# Minibinder swaps against a Vibrio recombinase family protein

The target is a recombinase family protein from Vibrio, possibly a single domain of it.

Target sequence: MTTYIYTRYSPKNKAHSDHLAALREAAPDALHFEDKIRGCVPPSEREAFQKLSNTIQSGDTIVMWWLTAFGRDFSQALNAIRALLEKGVTLKTVCEPLTFEPDSEQTKTLLALLSGYGNVQIQHRLLAAEQGRQAIKKQ

Starting binder: SFKEAKKLLKKLLGKFLSPKIVEQILPIFLPPKGEKHGKEMDEAFVKELLRELGKRKPGIDKKEVEKIIEELKKSQ

Predicted structure:
């Protein structure tokens, strides 16, 4: 049973030393996998994430700052989480403390509710973008 | 008030979800006022949360839902 830390930073941004300190406090002996890559790049195309995915085994744990480590889109991030859970991996977040355990009905309920949250975010952004285009045309 | 809406939502969720899940999900859907969502978005997120919960845990009282939404509107 091994615990890993995964982080992702946009190449334009500074490293989040506060986030890393909290992650190391939560998982002091964990090996750290990090991608400096844009959040729109899916995890399957990320070098460090692919190495982590090839290393991780059933019973292992990944600790991350927040779900956006796997993507800007909540639905995309939750799909990555589901795939890891199917491998028997536990996932934990630190920003808002969430725990996703394999073979857990409570985890399945949590994922479904978070999917609904992500759907509202997507719908709101799409409506705001369309309203912005309409306002520009009228001006 | 926002505090009253949050209290009512927590109480309603607690009828159907474990305390651990309620503590995990509540601040995501209804964070402290003004930190992560606009006020109309707070209402939308709570409605979606309760809709998704209703698919999995039938028996949600419509009057309790209405009371929560009314308290969110009052906080604006």
């Amino acid at each position: 049973m091994t615990t890993y830390i995964y982080t992702r930073y946009s190449p334009k941004n500074k490293a989040h030393s506060d986030h890393l300190a909290a992650l190391r406090e939560a998982a002091p002996d964990a090996l750290h996998f990090e991608d400096k890559i844009r959040g729109c790049v899916p995890p399957s195309e990320r070098e460090a994430f692919q190495k982590l995915s090839n290393t991780i085994q059933s019973g292992d744990t990944i600790v991350m700052w927040w779900l956006t480590a796997f993507g800007r889109d909540f639905s995309q991030a939750l799909n990555a989480i589901r795939a890891l859970l199917e491998k028997g991996v536990t996932l934990k977040t630190v920003c808002e403390p969430l725990t996703f355990e394999p073979d857990s009905e409570q985890t399945k309920t949590l994922l479904a509710l978070l999917s609904g949250y992500g759907n509202v975010q997507i719908q709101h952004r799409l409506l705001a973008a369309e309203q912005g285009r309409q306002a520009i045309k009228k001006q | 008030s926002f505090k009253e809406a949050k209290k009512l939502l927590k109480k309603l969720l607690g009828k159907f979800l474990s305390p651990k899940i309620v503590e995990q999900i509540l601040p995501i859907f209804l964070p402290p006022k003004g930190e992560k969502h606009g006020k109309e978005m707070d209402e939308a997120f709570v409605k979606e949360l309760l809709r998704e919960l209703g698919k999995r845990k039938p028996g949600i009282d419509k009057k309790e839902v209405e009371k929560i939404i009314e308290e969110l509107k009052k906080s604006q």

All structures and binding changes here are computed predictions, not measurements.

## M41F

With M41F, the binder is predicted to outperform the starting design. In the binder's helix 3, methionine touches only target H124, whereas phenylalanine also reaches Y117, V120 and Q121. The broad ring probably covers this helical surface better. This variant becomes the baseline.

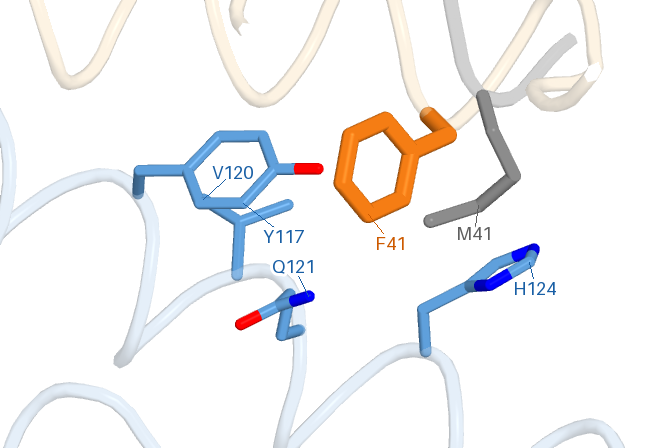
M41F beside target Y117, V120, Q121 and H124, with the old side chain gray, the new one orange and target residues blue. Throughout, dashed lines are the polar contacts of just the one model drawn; the text follows the consensus of the predictions, so the two can differ.

## E40R + F41W + L53A + R56Q

This variant should bind far less avidly than the baseline, and has no reliable modelled placement. All four swaps lie in helix 3. They enlarge the ring at 41, trim the leucine resting on target L113, and replace the arginine that hydrogen-bonds to target K108's backbone. Their effects cannot be separated.

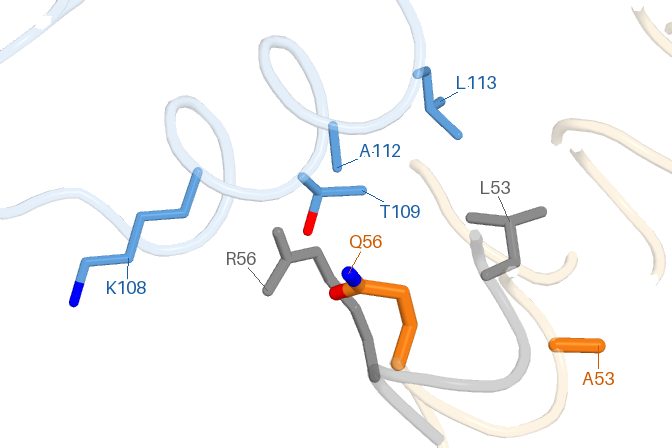
R56Q and L53A, laid onto the earlier pose, near target K108, T109, A112 and L113.

## F41Y

Following F41Y, predicted binding drops sharply, and the docking becomes uncertain. Tyrosine adds only a hydroxyl, which may crowd the patch around target V120 or be buried without a partner. The baseline keeps F41.

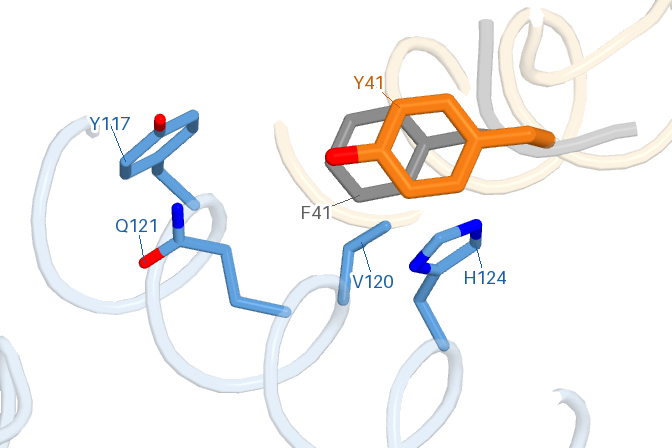
F41Y beside target Y117, V120, Q121 and H124.

## E52K

With E52K, the binder is predicted to fall far below the baseline, with no dependable pose. The glutamate in helix 3 lies against target A112, and lysine reverses its charge. That uncharged contact does not explain the loss.

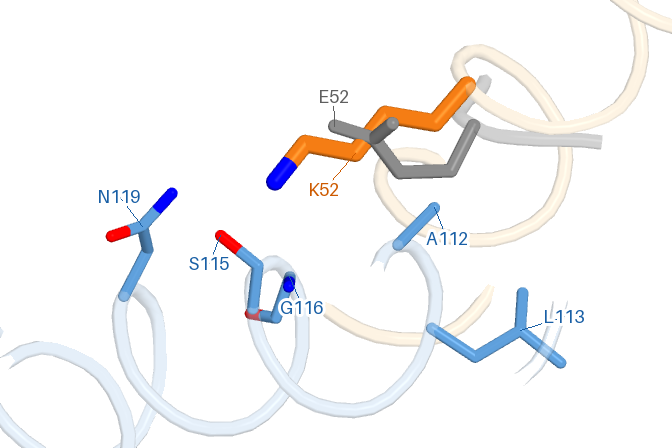
E52K, laid onto the earlier pose, near target A112, L113, S115, G116 and N119.

## I25V + E52Q + K67A

This variant should bind much more weakly than the baseline, and its position on the target is unresolved. I25V shortens a helix 2 side chain touching target L110 and L114, while E52Q removes the charge beside target A112. Binder K67 has no lasting contact to lose. No single cause stands out.

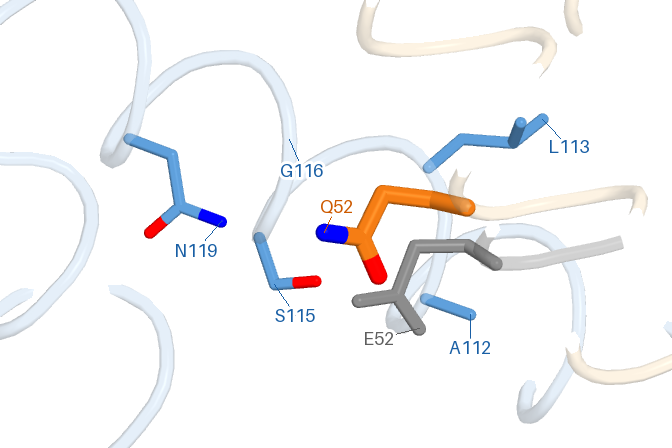
E52Q near target A112, L113, S115, G116 and N119.

## A44D + R56Y

Following A44D + R56Y, predicted binding is greatly reduced and no clear pose emerges. Aspartate puts a charge where alanine grazes the nonpolar target V120. Tyrosine may be unable to copy arginine's hydrogen bond to target K108's backbone and its contact with T109. Either could be costly.

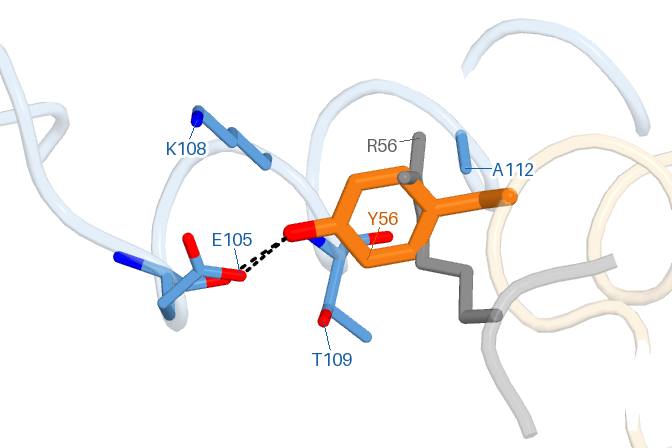
R56Y near target E105, K108, T109 and A112.

## Q24S + F45A

With Q24S + F45A, the binder is predicted to beat the baseline. In helix 2, glutamine rests against target P97, whereas serine hydrogen-bonds to that residue's backbone and touches E96 and L98. In helix 3, alanine keeps the phenylalanine's contact with target Y117. Smaller side chains may let the helices settle closer, though neither swap is tested alone. Both are carried forward.

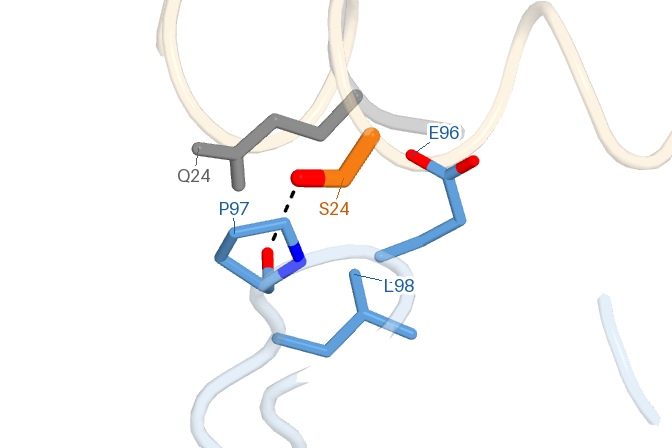
Q24S beside target E96, P97 and L98.

## L17V + P27L

This variant should bind far less tightly than the baseline, and cannot be placed with confidence. Valine shortens a binder loop residue touching target Q106 and T109. Leucine replaces a helix 2 proline with greasy bulk beside the charged target E96. Lost reach or mismatched polarity could be responsible.

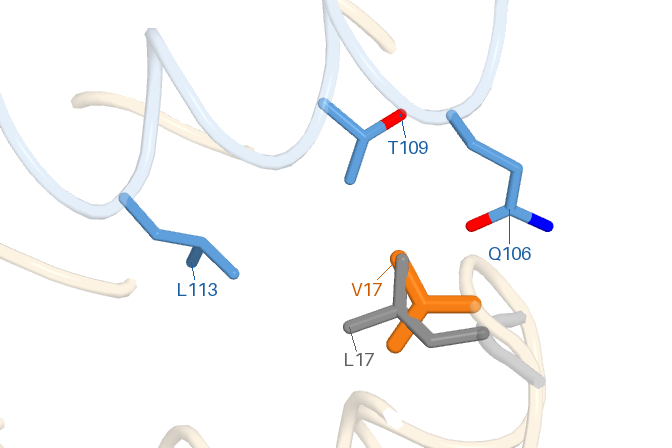
L17V near target Q106, T109 and L113.

## K20Q + P27N

Following K20Q + P27N, predicted binding is enhanced. In helix 2, Q20 touches target P97, where lysine had no lasting contact. N27 keeps the proline's contact with target E96 and adds a hydrogen bond, plausibly because its amide can donate to the carboxylate. Binder I21 and V25's position, still isoleucine here, also meet target L110. The pair joins the baseline.

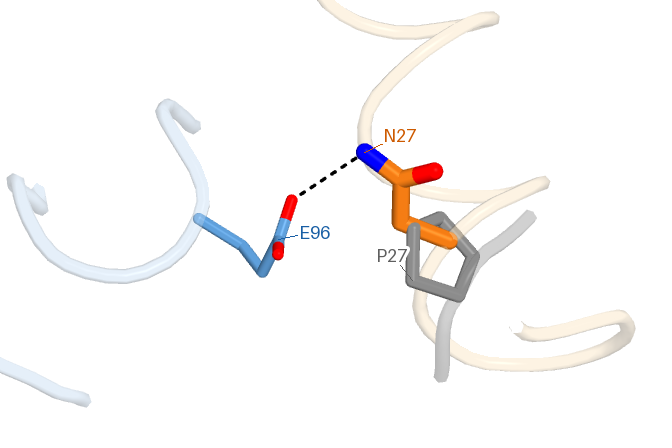
P27N beside target E96.

## L30I + L49M + E52K

With L30I + L49M + E52K, the binder is predicted to surpass the baseline, and all three are kept. Loop position 30 stays out of contact, and M49 rests on target L113 as leucine did. K52 lies against target G116, where glutamate only grazed A112 and L113. Binder R56 and K57 gain salt bridges to target E105, which may account for the improvement. E52K alone fared badly earlier, so its effect seems to depend on the surrounding sequence.

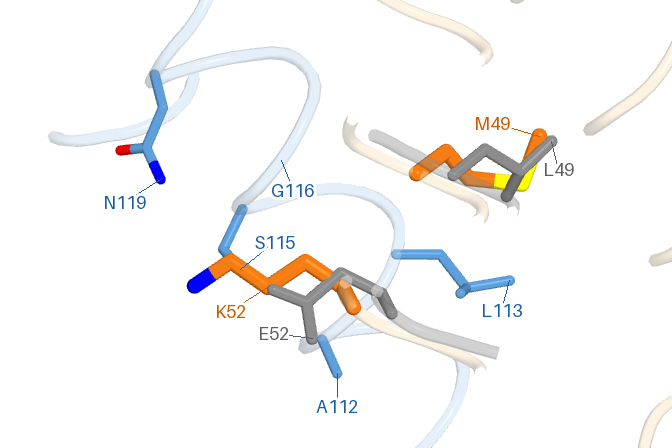
E52K and L49M near target A112, L113, S115, G116 and N119.

## M49K + L53I

This variant should bind far less avidly than the baseline, and lacks a trustworthy pose. Both helix 3 positions normally cover target L113. Lysine brings a charge to that nonpolar spot, and isoleucine branches closer to the backbone than leucine, so either may spoil the fit.

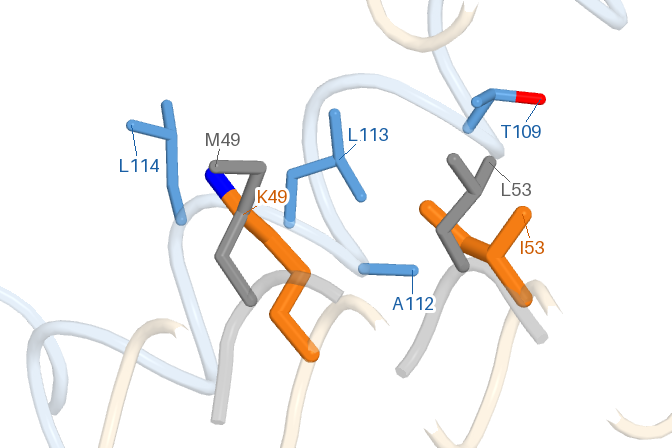
L53I and M49K, laid onto the earlier pose, near target T109, A112, L113 and L114.

## Q20E + R56G

Following Q20E + R56G, predicted binding falls steeply. Position 20 only brushes target P97, before and after. Glycine gives up arginine's salt bridge to target E105 and its contacts with K108 and T109, and may loosen helix 3. That makes R56G the likelier cause.

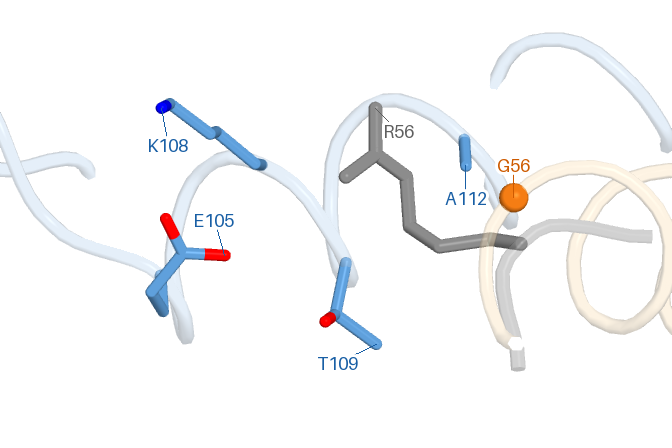
R56G near target E105, K108, T109 and A112.

## I28S + L53W

With I28S + L53W, the binder is predicted to do far worse than the baseline, with no settled placement. Serine removes helix 2's nonpolar contact with target W66, while tryptophan may be too large for the space over target L113. The variant could thus combine a gap with a clash.

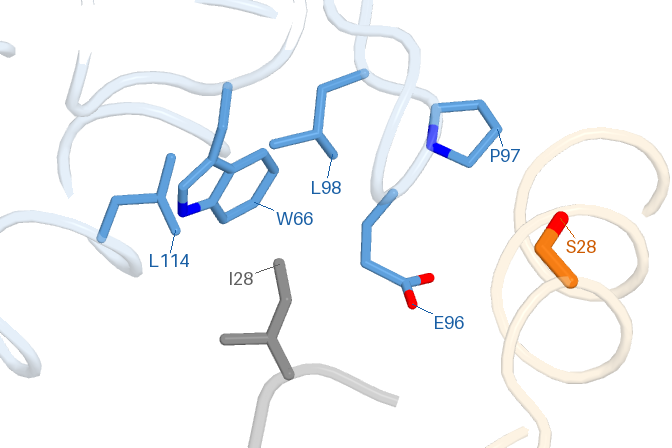
I28S, laid onto the earlier pose, near target W66, E96, P97, L98 and L114.

## I25V + G54K + G59N + S75P

This variant should bind more avidly than the baseline, and replaces it. V25 only skims target L110 and L113, where isoleucine sat against L110. The other swapped positions make no lasting target contact. Binder I28 gains target F74 and Y117, and F41 regains Y117, suggesting slight reseating. The gain cannot be assigned to one swap, and I25V also appeared in an earlier losing variant.

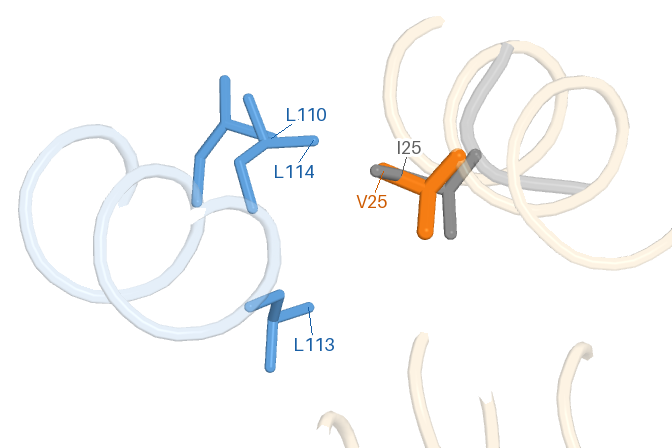
I25V near target L110, L113 and L114.

## F16E + E48R + L53K + R56V

Following these four swaps, predicted binding is much reduced and the pose is undetermined. They put charges near target Q106 and L113, replace the glutamate that hydrogen-bonds to target N119, and remove arginine's salt bridge to target E105. Any of these could contribute.

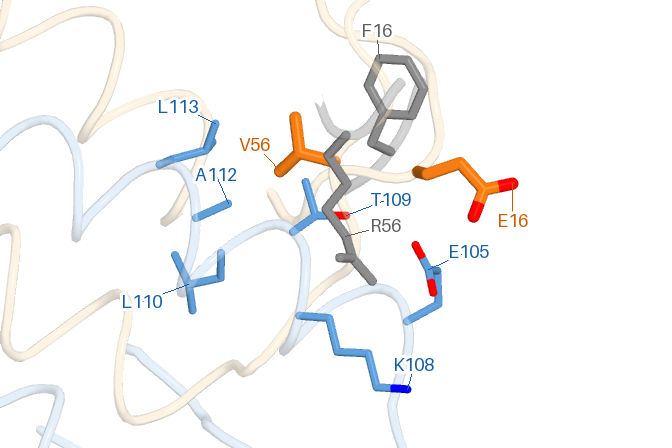
R56V and F16E, laid onto the earlier pose, near target E105, K108, T109, L110, A112 and L113.

## F41D

With F41D, the binder is predicted to underperform the baseline. The ring's contacts with target Y117, V120, Q121 and H124 give way to a backbone hydrogen bond with R125. That bond apparently cannot repay the lost nonpolar coverage.

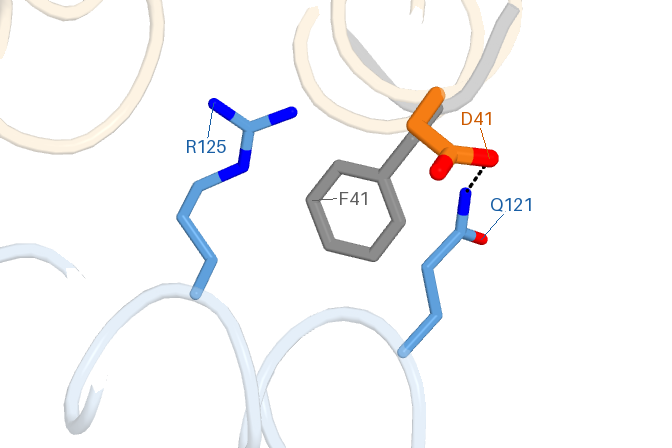
F41D, with the old binder laid onto the new pose, near target Q121 and R125.

## N27D + A45N + L53A

This variant should bind far more weakly than the baseline. D27 trades the hydrogen bond to target E96 for a nearby like charge, which probably repels. N45 keeps target Y117 but loses V120, and A53 scarcely reaches target L113. All three may share in the loss.

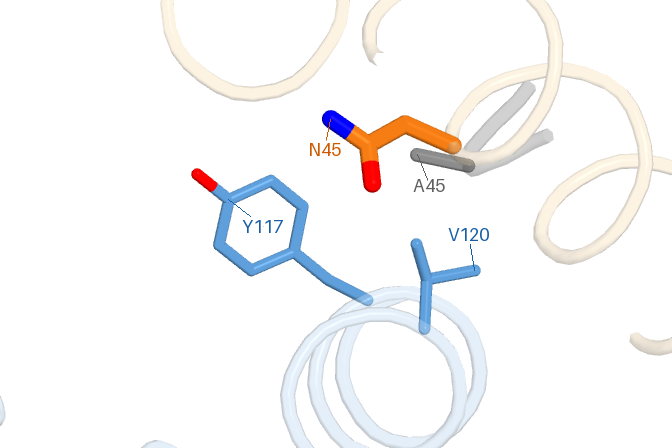
A45N beside target Y117 and V120.

## L13I + I21P + R56K

Following L13I + I21P + R56K, predicted binding is reduced. Position 13 in helix 1 still only grazes target L113, and K56 preserves arginine's contacts, including the salt bridge to target E105. P21 loses isoleucine's contacts with target L98 and L110 and may distort helix 2, making it the main suspect.

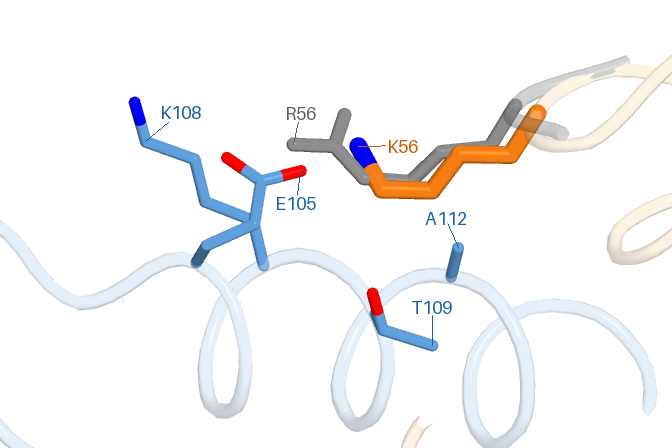
R56K near target E105, K108, T109 and A112.

## Best design

The best design is the I25V + G54K + G59N + S75P variant, which also carries M41F, Q24S + F45A, K20Q + P27N and L30I + L49M + E52K. It is predicted to bind far better than the start, with a confidently modelled interface.

Final binder: SFKEAKKLLKKLLGKFLSPQIVESVLNIFIPPKGEKHGKEFDEAAVKEMLRKLKKRKPNIDKKEVEKIIEELKKPQ

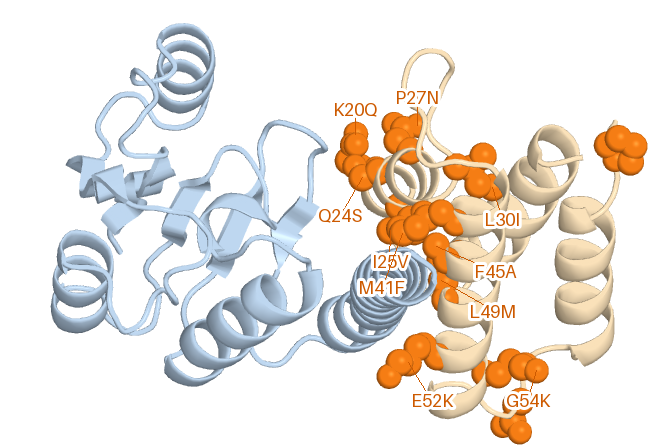
The final complex, with the target pale blue, the binder pale orange and side chains that differ from the start as orange spheres.

## What this target wants

The predictions favor nonpolar coverage along the target helix running from L110 to H124. Binder position 41 has the clearest evidence: phenylalanine does better than methionine, tyrosine or aspartate. Most other preferences rest on combined swaps. These point to small A44 and A45 against target V120, M49 and L53 over target L113, I21 on target L98 and L110, and I28 against target W66, F74 and Y117.

Around this core, the predictions favor matched polar groups. Binder S24 bonds to target P97's backbone, N27 to target E96, and E48 to target N119, while R56 and K57 pair with target E105. Binder K52 suits the final sequence but is not a dependable swap alone.

The predictions argue against an acid facing target E96, charges over target L113 or V120, proline at binder 21, and removing the positive charge at binder 56. Every variant that replaces binder L53 also fares much worse, although none changes it alone.